# Reshaping an antibody against a RelE/StbE family toxin

The target is an mRNA interferase toxin of the RelE/StbE family, part of a type II toxin-antitoxin system from the Terrabacteria group.

Target sequence: MPSYRSFVFTDTFLDSYTSRDFSAADRARFKRALRLLDEDERHPSLRLHQLQGPLAGVWSVSASDVLRITFERLDGGRKLLGVCSRHYDR

Starting antibody Fv: VH: QVQLVESGGGVVQPGRSLRLSCAASGFRLKFNFIHWVRQTTGKGLEWVAIITLVTERKYYADSVKGRLTISRDNSKNTLYLQMNSLRVEDTALYYCARIIEGEDYDELAFDIWGQGTMVTVSS VL: DIQMTQSPSTLSASVGDRVTITCRASQSIGSSLAWYQQKPGKAPNLLIYKASTLQSGVPSRFSGSGSGTEFTLTISSLQPDDFATYYCQQSGGPYTFGQGTRVEIK

A model of the two together, with the target as the first chain:
């Protein structure tokens, strides 16, 4: 089982994860992305990158084509989890 | 239904202070990056400030560092800009704006803007 | 900071004209460019992001092109609603905007 010891969970992250904006299937996708991020952040399906502009210190991974998890890096390789979000398609 | 409404502008003398508010409705500030952007006739549109969602790290344009402070109250769904030591060149229409994230990687563009609140600094 | 320079500053045109506005970045920004339309007394309205992606609800007569340092907004057949000021904005670093291009009736 993944240890998740590299993650620091936040109230904001948990509130976004449990919000009514997401279905059970969406939450399963977020969980899969967190497992991969804990195991190997370079996994190609995560599409790991920094945000651009003034927020270059914020990192993002994909849980699906439209689902994202953001985080910031802490000392010691830990990841401070930010927000689960959905991007609107065109 | 999704809306940003700025307030708190006015006419003040140089060296004085103002506090701007940006009230969000139809979505939660807790989960969204909202920036301050200002517009003057001389310099046009200028990005001003952002605060991060969790760590509340604050980033500013060089022109306003040390004088303006961004903050947020998630319980009131409101973003603030505290403006101190105001100068004539701070005269502008101040907007708050929500950034759209790019589908692949980036915060690219502002898709929701408020109406703006006017700040005039003159003697 | 990355400087954005638009040309022309003012453009006179008639309904039906093809209008081209250019935006130049002082260093490469890839495709991290947006275009806005602004009318007097209103907030900017997003037209295009990622250099060429049309925002939802924007008429198809608007198009964007370019990458790196040179970018173009094109209005294929100018309509009365299109008389406005247009701004480019880069997102490759801390956001900066072009100085604007005012499109006015000839």
């Amino acid at each position: 089982m993944p240890s998740y010891r590299s993650f620091v969970f936040t109230d904001t992250f948990l509130d976004s994860y449990t919000s009514r904006d997401f279905s059970a299937a969406d939450r399963a996708r977020f969980k899969r992305a967190l497992r991969l991020l804990d195991e190997d952040e370079r996994h190609p399906s995560l599409r790991l990158h920094q945000l651009q502009g003034p927020l270059a210190g914020v990192w993002s991974v994909s849980a699906s084509d439209v689902l994202r998890i953001t985080f910031e890096r802490l000392d010691g390789g830990r990841k401070l989890l930010g927000v689960c979000s959905r991007h609107y398609d065109r | 239904q999704v809306q940003l409404v700025e307030s708190g502008g006015g006419v003040v003398q140089p060296g004085r202070s103002l506090r701007l508010s940006c009230a969000a409705s139809g979505f939660r500030l807790k989960f969204n990056f909202i920036h301050w952007v200002r517009q003057t006739t001389g310099k046009g549109l200028e990005w001003v400030a952002i605060i991060t969602l969790v760590t509340e790290r604050k980033y500013y344009a060089d022109s306003v560092k040390g004088r303006l402070t961004i903050s947020r109250d998630n319980s009131k769904n409101t973003l603030y800009l505290q403006m101190n030591s105001l100068r004539v060149e701070d005269t502008a229409l101040y907007y708050c704006a929500r950034i759209i994230e790019g589908e692949d990687y980036d915060e690219l563009a502002f898709d929701i803007w408020g109406q703006g609140t006017m700040v005039t600094v003159s003697s | 900071d990355i400087q954005m320079t638009q040309s022309p500053s003012t453009l006179s045109a008639s309904v039906g004209d093809r209008v081209t506005i250019t935006c130049r970045a002082s260093q490469s920004i890839g495709s991290s460019l947006a275009w806005y339309q602004q009318k007097p007394g209103k907030a900017p309205n997003l037209l295009i992001y990622k250099a060429s992606t049309l925002q939802s609800g924007v008429p198809s007569r608007f198009s964007g092109s370019g990458s790196g340092t040179e970018f173009t907004l094109t209005i294929s057949s100018l309509q009365p609603d299109d008389f406005a000021t247009y701004y480019c904005q880069q997102s490759g670093g801390p956001y900066t905007f072009g100085q604007g291009t005012r499109v006015e009736i000839k």

The site spans a helix bearing Thr12, Asp15 and Ser16, strands bearing Glu72 and Val83, a loop around Leu51 to Leu55, and the tail from His87 to Arg90. Antibody residues are marked VH or VL, and unmarked residues belong to the target. Numbering is sequential along each chain.

None of these antibodies has been made or assayed, so all structures and binding effects are predictions. Each step mutates the template, meaning the best design so far, and is judged against it.

## Step 1

VH E101L replaces a glutamate that hydrogen-bonds to His87, and VL G93A enlarges a glycine grazing Gly53 and Pro54. Predicted affinity decreases, and the template stays. The variant cannot be placed reliably, so contacts offer no explanation, though the VL loop may need glycine's flexibility.

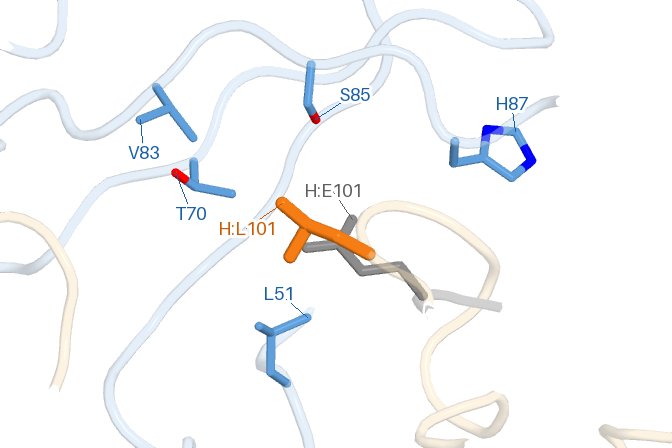
VH E101L near target Leu51, Val83 and His87, with the old side chain gray, the new one orange and target residues blue. These views use one predicted model apiece and draw its polar contacts as dashes; the text follows the consensus of the predictions, so the two can differ.

## Step 2

VH E103R reverses a charge lying loosely against Asp65, Arg68, His87 and Arg90, while VL G92K replaces a glycine brushing Gln52. The modelled interaction gets stronger, and both mutations enter the template. VH Arg103 makes backbone hydrogen bonds to Arg68 and Asp89, and VL Lys92 pairs backbone to backbone with Gly53. Anchoring both loops probably helps, although their shares cannot be separated.

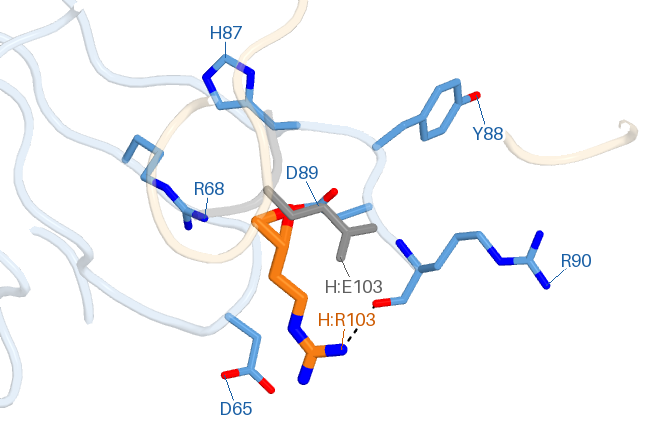
VH E103R among target Asp65, Arg68, Asp89 and Arg90.

## Step 3

VH K30L replaces the lysine salt-bridged to Asp15, VH F31N the ring covering the helix and Val83, and VL S91L a serine backbone-bonded to Gly53. The result is a predicted loss, and all three are dropped. VH Leu30 rests on the helix and VH Asn31 bonds to the Cys84 backbone, apparently too little to repay the lost salt bridge, aromatic packing and Gly53 bond.

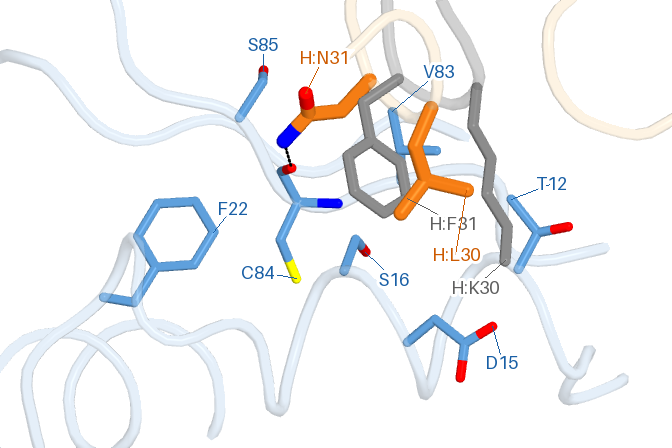
VH F31N and K30L with target Thr12, Asp15, Val83 and Cys84.

## Step 4

VH F33Y alters a ring against Leu51, Leu55 and Val58, while VH E101I and R103P replace residues bonded to His87 and to Arg68 and Asp89, respectively. Predicted binding hardly moves, so the template stands. VH Tyr33 loses Leu51, but VH Ile101 and Pro103 make backbone bonds to His87 and Arg68, suggesting that those links need no charged side chain.

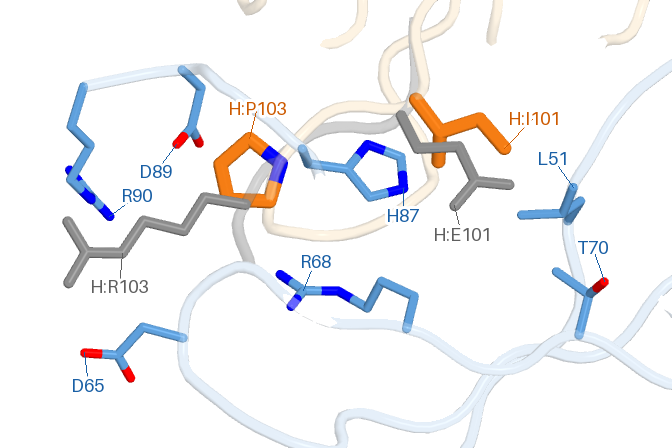
VH R103P and E101I with target Leu51, Arg68, His87 and Asp89.

## Step 5

VH D106N neutralizes a residue without a lasting contact, and VL K92R replaces the lysine backbone-bonded to Gly53. Predicted affinity is about the same, and neither is kept. VH Asn106 skims Gln52, and some hydrogen bonds elsewhere lapse. VL Arg92 retains its Gly53 bond, presumably because only the main chain is involved.

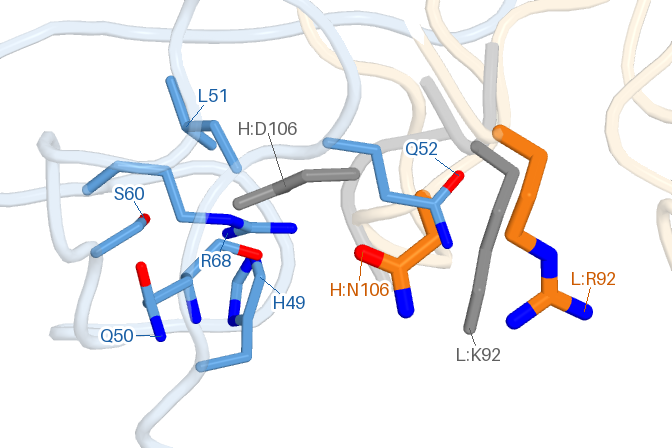
VH D106N and VL K92R near target His49, Leu51 and Gln52.

## Step 6

VH R103W replaces the arginine linked to Arg68 and Asp89, and VL Y95G removes a ring resting on Pro54. This variant is expected to be a far weaker binder and is discarded. No dependable complex emerges. Losing the aromatic contact with proline is a plausible cause, as is tryptophan's bulk.

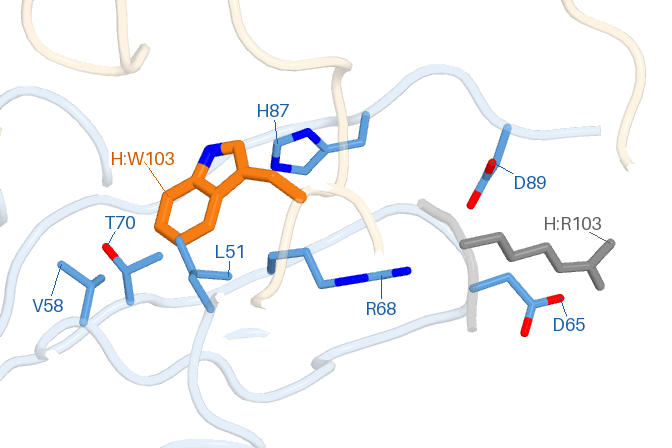
VH R103W, overlaid on the template's pose, near target Asp65, Arg68 and Asp89.

## Step 7

VH F31L shrinks the side chain against Thr12, Asp15, Ser16 and Val83, and VH D106E lengthens one with no regular partner. The pair is predicted to diminish binding and is set aside. Its placement is uncertain, but leucine may cover the helix less well than phenylalanine.

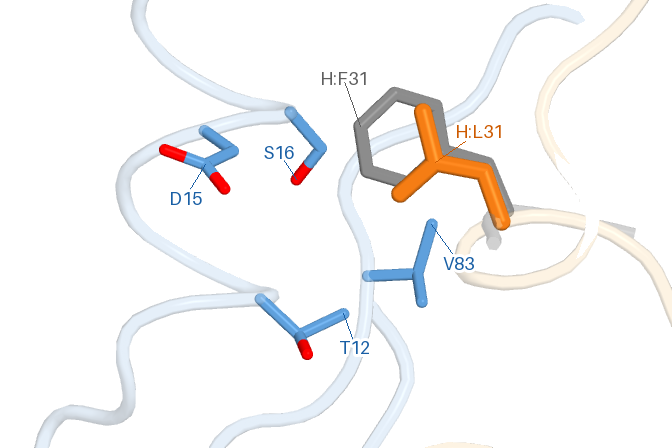
VH F31L with target Thr12, Asp15, Ser16 and Val83.

## Step 8

VH K30H changes the lysine contacting Thr12 and Asp15, and VH H35L a histidine at the fringe of Pro54 and Leu55. The modelled interaction holds level, leaving the template unchanged. VH His30 keeps Thr12 without the salt bridge, and VH Leu35 makes no consistent contact. The bridge therefore looks dispensable here.

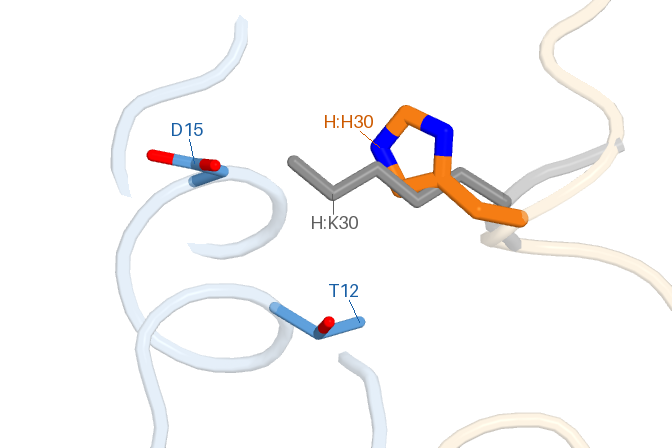
VH K30H beside target Thr12 and Asp15.

## Step 9

VL L54P replaces a leucine whose backbone bonds to Arg90, and VL S56T a serine with no stable contact. There is no clear predicted change, and neither is adopted. The bond disappears and VL Thr56 only brushes Arg90, so this edge of VL probably contributes little.

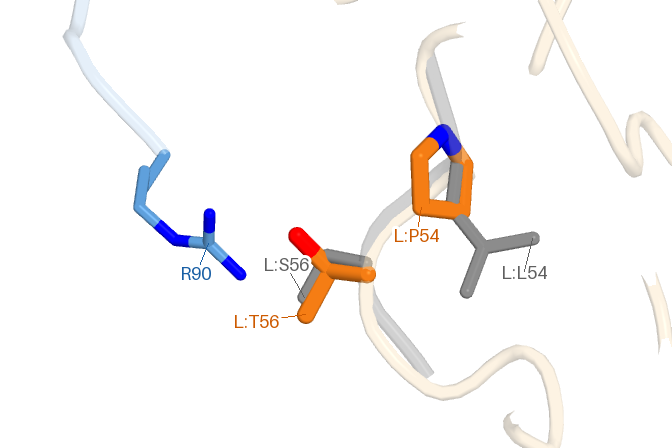
VL L54P and S56T near target Arg90, with the old binder overlaid on the new pose.

## Step 10

VH T52R lengthens a residue just reaching Leu55 and Glu72, and VL P94Y replaces a proline grazing Gly53 and Pro54. Predicted affinity increases, making this the template. VH Arg52 forms a salt bridge with Glu72, bonds to the Pro54 and Ala56 backbones, and lies along Leu55 and Val58. VL Tyr94 rests against Pro54. Both larger side chains seem to fill space their predecessors leave open.

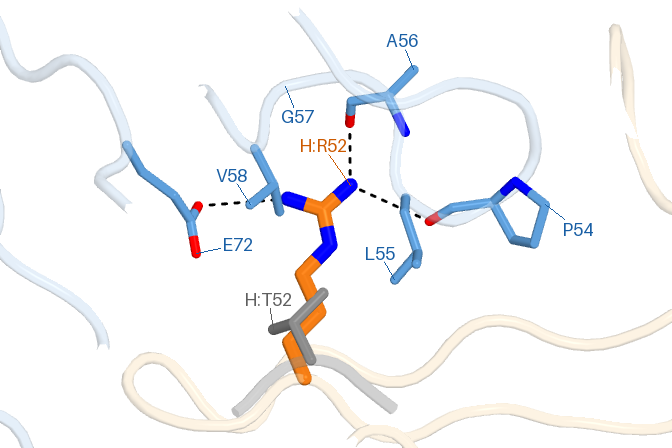
VH T52R with target Pro54, Leu55, Ala56 and Glu72.

## Step 11

VH I99H changes a residue lightly touching Leu55, and VL G93Q the glycine beside Gly53 and Pro54. The modelled interaction gets weaker, so both are dropped. Neither gains a contact, and neighboring VH hydrogen bonds to Arg47, His49 and Ser60 vanish. With step 1, this hints that VL Gly93 matters for loop shape.

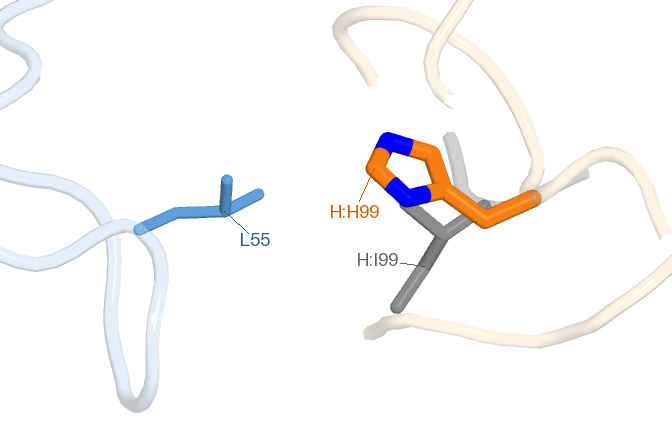
VH I99H beside target Leu55.

## Step 12

VH E101L replaces a glutamate now bonded to His49, Ser60 and His87. VH Y105E removes a ring against Arg47, His49 and Arg68, and VH L108E a leucine skimming Leu51, Gln52 and Leu55. The predicted gain is large, and all three are carried forward.

VH Leu101 nestles against Leu51 and His87, with backbone bonds to Arg68 and His87. VH Glu105 and Glu108 both hydrogen-bond with Gln52, and VH Asp104 gains a salt bridge to Arg47. Nonpolar and polar groups may now be better matched to their surroundings. VH E101L also features in step 1's predicted loss, so a mutation cannot be judged from one combination.

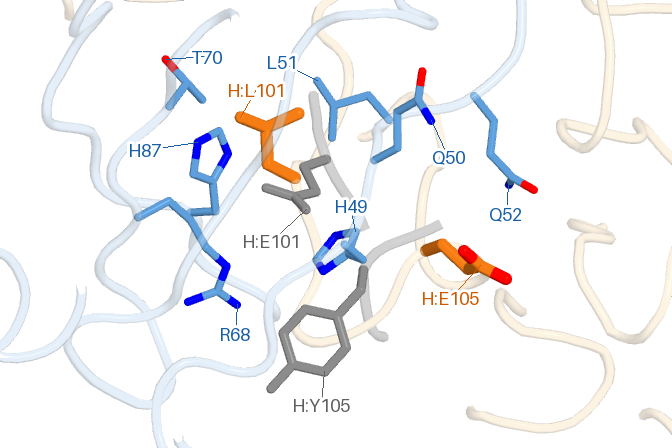
VH E101L and Y105E with target His49, Leu51, Gln52 and His87.

## Step 13

VH V54P replaces a valine against Thr10, Thr12 and Gly82, and VH I100F an isoleucine just touching His87. Predicted affinity stays level, and the template is retained. VH Pro54 reaches Glu72 and Leu80, while VH Phe100 spreads over His87, Tyr88 and Asp89. These added contacts do not explain the flat result.

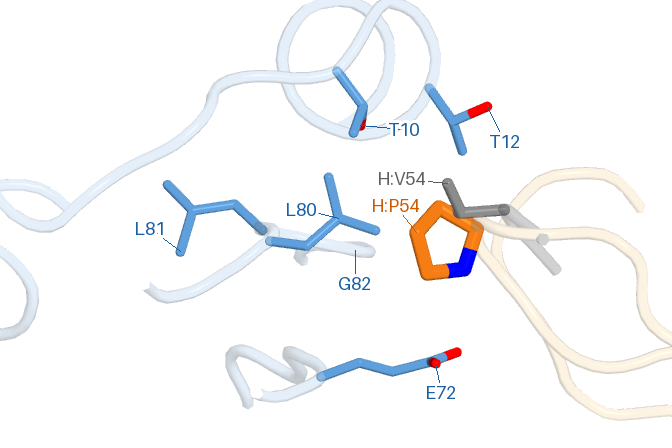
VH V54P with target Thr10, Glu72, Leu80 and Gly82.

## Step 14

VH K30R swaps the lysine paired with Asp15, and VH T55Y enlarges a threonine bordering Glu72 and Leu80. The variant is expected to bind about equally well and is not kept. VH Arg30 preserves the salt bridge and VH Tyr55 meets Leu80, perhaps offset by VH Glu105 letting go of Gln52.

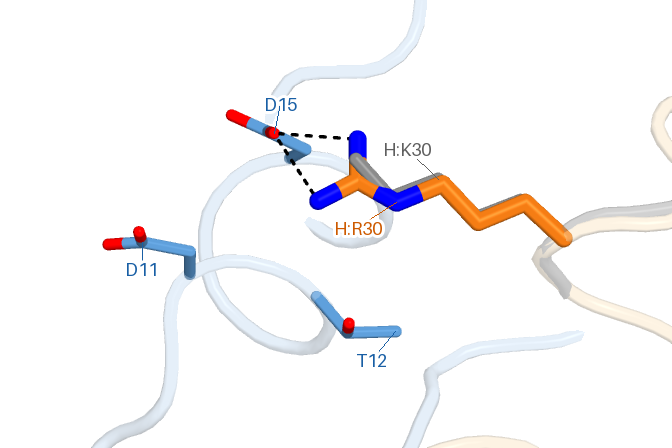
VH K30R near target Asp11, Thr12 and Asp15.

## Step 15

VH L53P replaces a leucine on Val83, and VH V54P the valine on Thr10, Thr12 and Gly82. Together they are predicted to boost binding, and both join the template. The prolines keep those contacts and add Leu80, while VH Phe31 regains Val83 and VH Phe33 reaches Thr70. Adjacent prolines may stiffen the loop in a suitable shape, though step 13 suggests that VH Pro54 is not sufficient by itself.

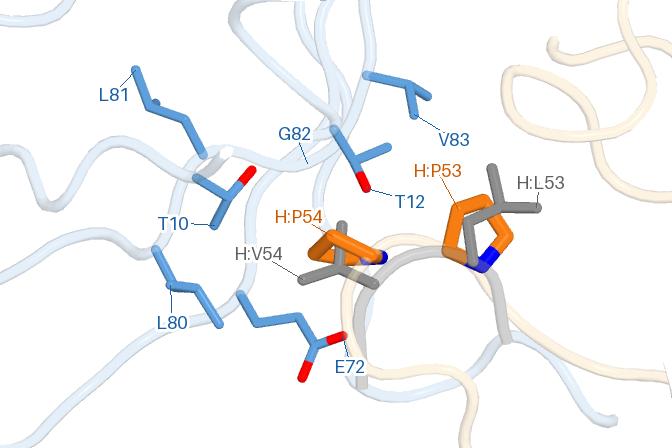
VH V54P and L53P with target Thr10, Leu80, Gly82 and Val83.

## Step 16

VH F31L removes the ring on the helix and Val83, and VH R103Y replaces an arginine now against Arg47 and Tyr88, near the like-charged Arg68. Predicted affinity decreases sharply, and the template stays. VH Tyr103 finds hydrogen bonds to His49 and Asp65, but VH Leu31 holds only Ser16. Lost helix packing is the likelier cause, given steps 3 and 7, though it is never isolated.

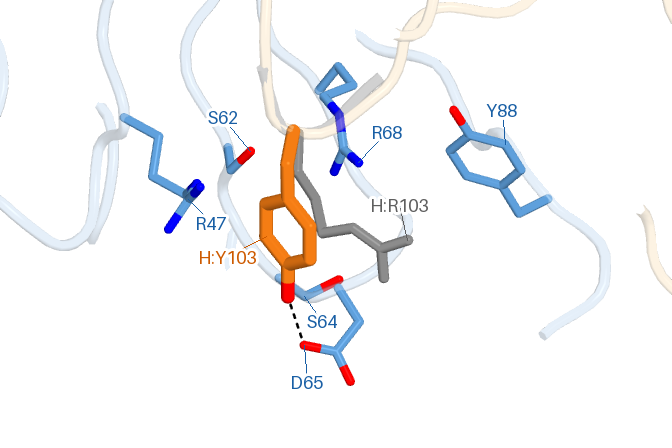
VH R103Y among target Arg47, Ser62, Asp65 and Tyr88.

## Step 17

VH G102F replaces a glycine backbone-bonded to Arg68, and VH I112F an isoleucine against Arg90. A predicted loss follows, and neither is retained. VH Phe102 meets Asp89 but gives up the Arg68 bond, VH Phe112 loses Arg90, and VH Arg103 shifts toward Asp65. The added bulk may distort the loop.

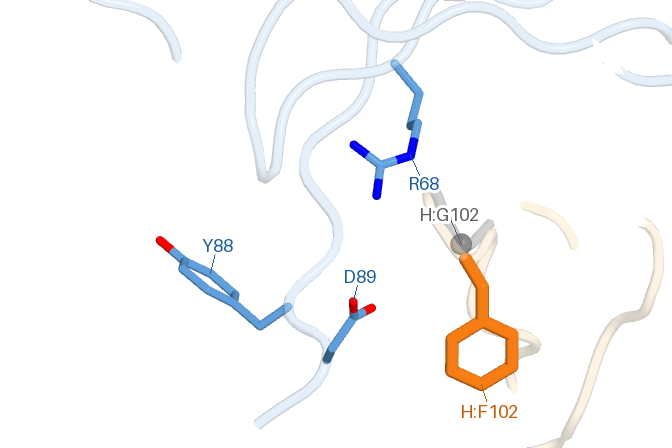
VH G102F near target Arg68, Tyr88 and Asp89.

## The resulting design and what the target favors

The best design is the template from step 15, expected to be a far stronger binder than the start, with a confidently modelled interface. It carries VH T52R, L53P, V54P, E101L, E103R, Y105E and L108E, plus VL G92K and P94Y.

Final sequence: VH: QVQLVESGGGVVQPGRSLRLSCAASGFRLKFNFIHWVRQTTGKGLEWVAIIRPPTERKYYADSVKGRLTISRDNSKNTLYLQMNSLRVEDTALYYCARIILGRDEDEEAFDIWGQGTMVTVSS VL: DIQMTQSPSTLSASVGDRVTITCRASQSIGSSLAWYQQKPGKAPNLLIYKASTLQSGVPSRFSGSGSGTEFTLTISSLQPDDFATYYCQQSKGYYTFGQGTRVEIK

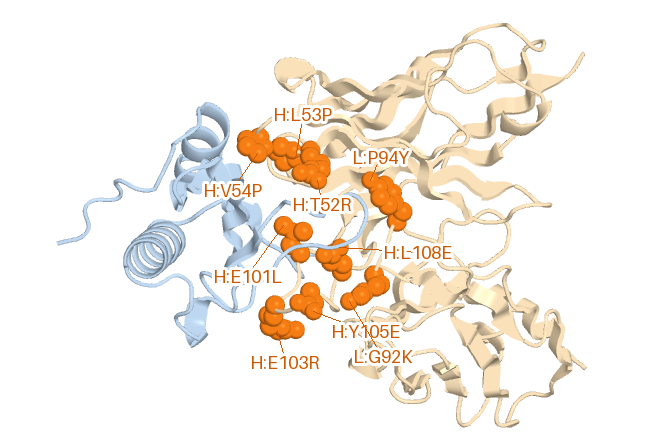
The final complex, with the target pale blue, the binder pale orange and side chains that differ from the start as orange spheres.

Because every step combines mutations, preferences at single positions are inferences. On the target's helix and strands, the predictions favor an aromatic ring at VH 31 and compact, rigid prolines at VH 53 and 54. VH 30 is more tolerant, despite its salt bridge.

Around the target's Pro54 loop, they favor tyrosines at VL 94 and 95, and an arginine at VH 52 that reaches both the loop backbone and Glu72. In the third VH binding loop, they favor nonpolar VH Leu101 against Leu51 and His87, acidic VH Asp104 opposite Arg47, and glutamates at VH 105 and 108 around Gln52. Backbone hydrogen bonds from VH 101 to 103 secure this stretch.

The predictions argue against shrinking VH Phe31, stripping VL Tyr95, placing large aromatics at VH 103, or adding side chains at VH Gly102 and VL Gly93.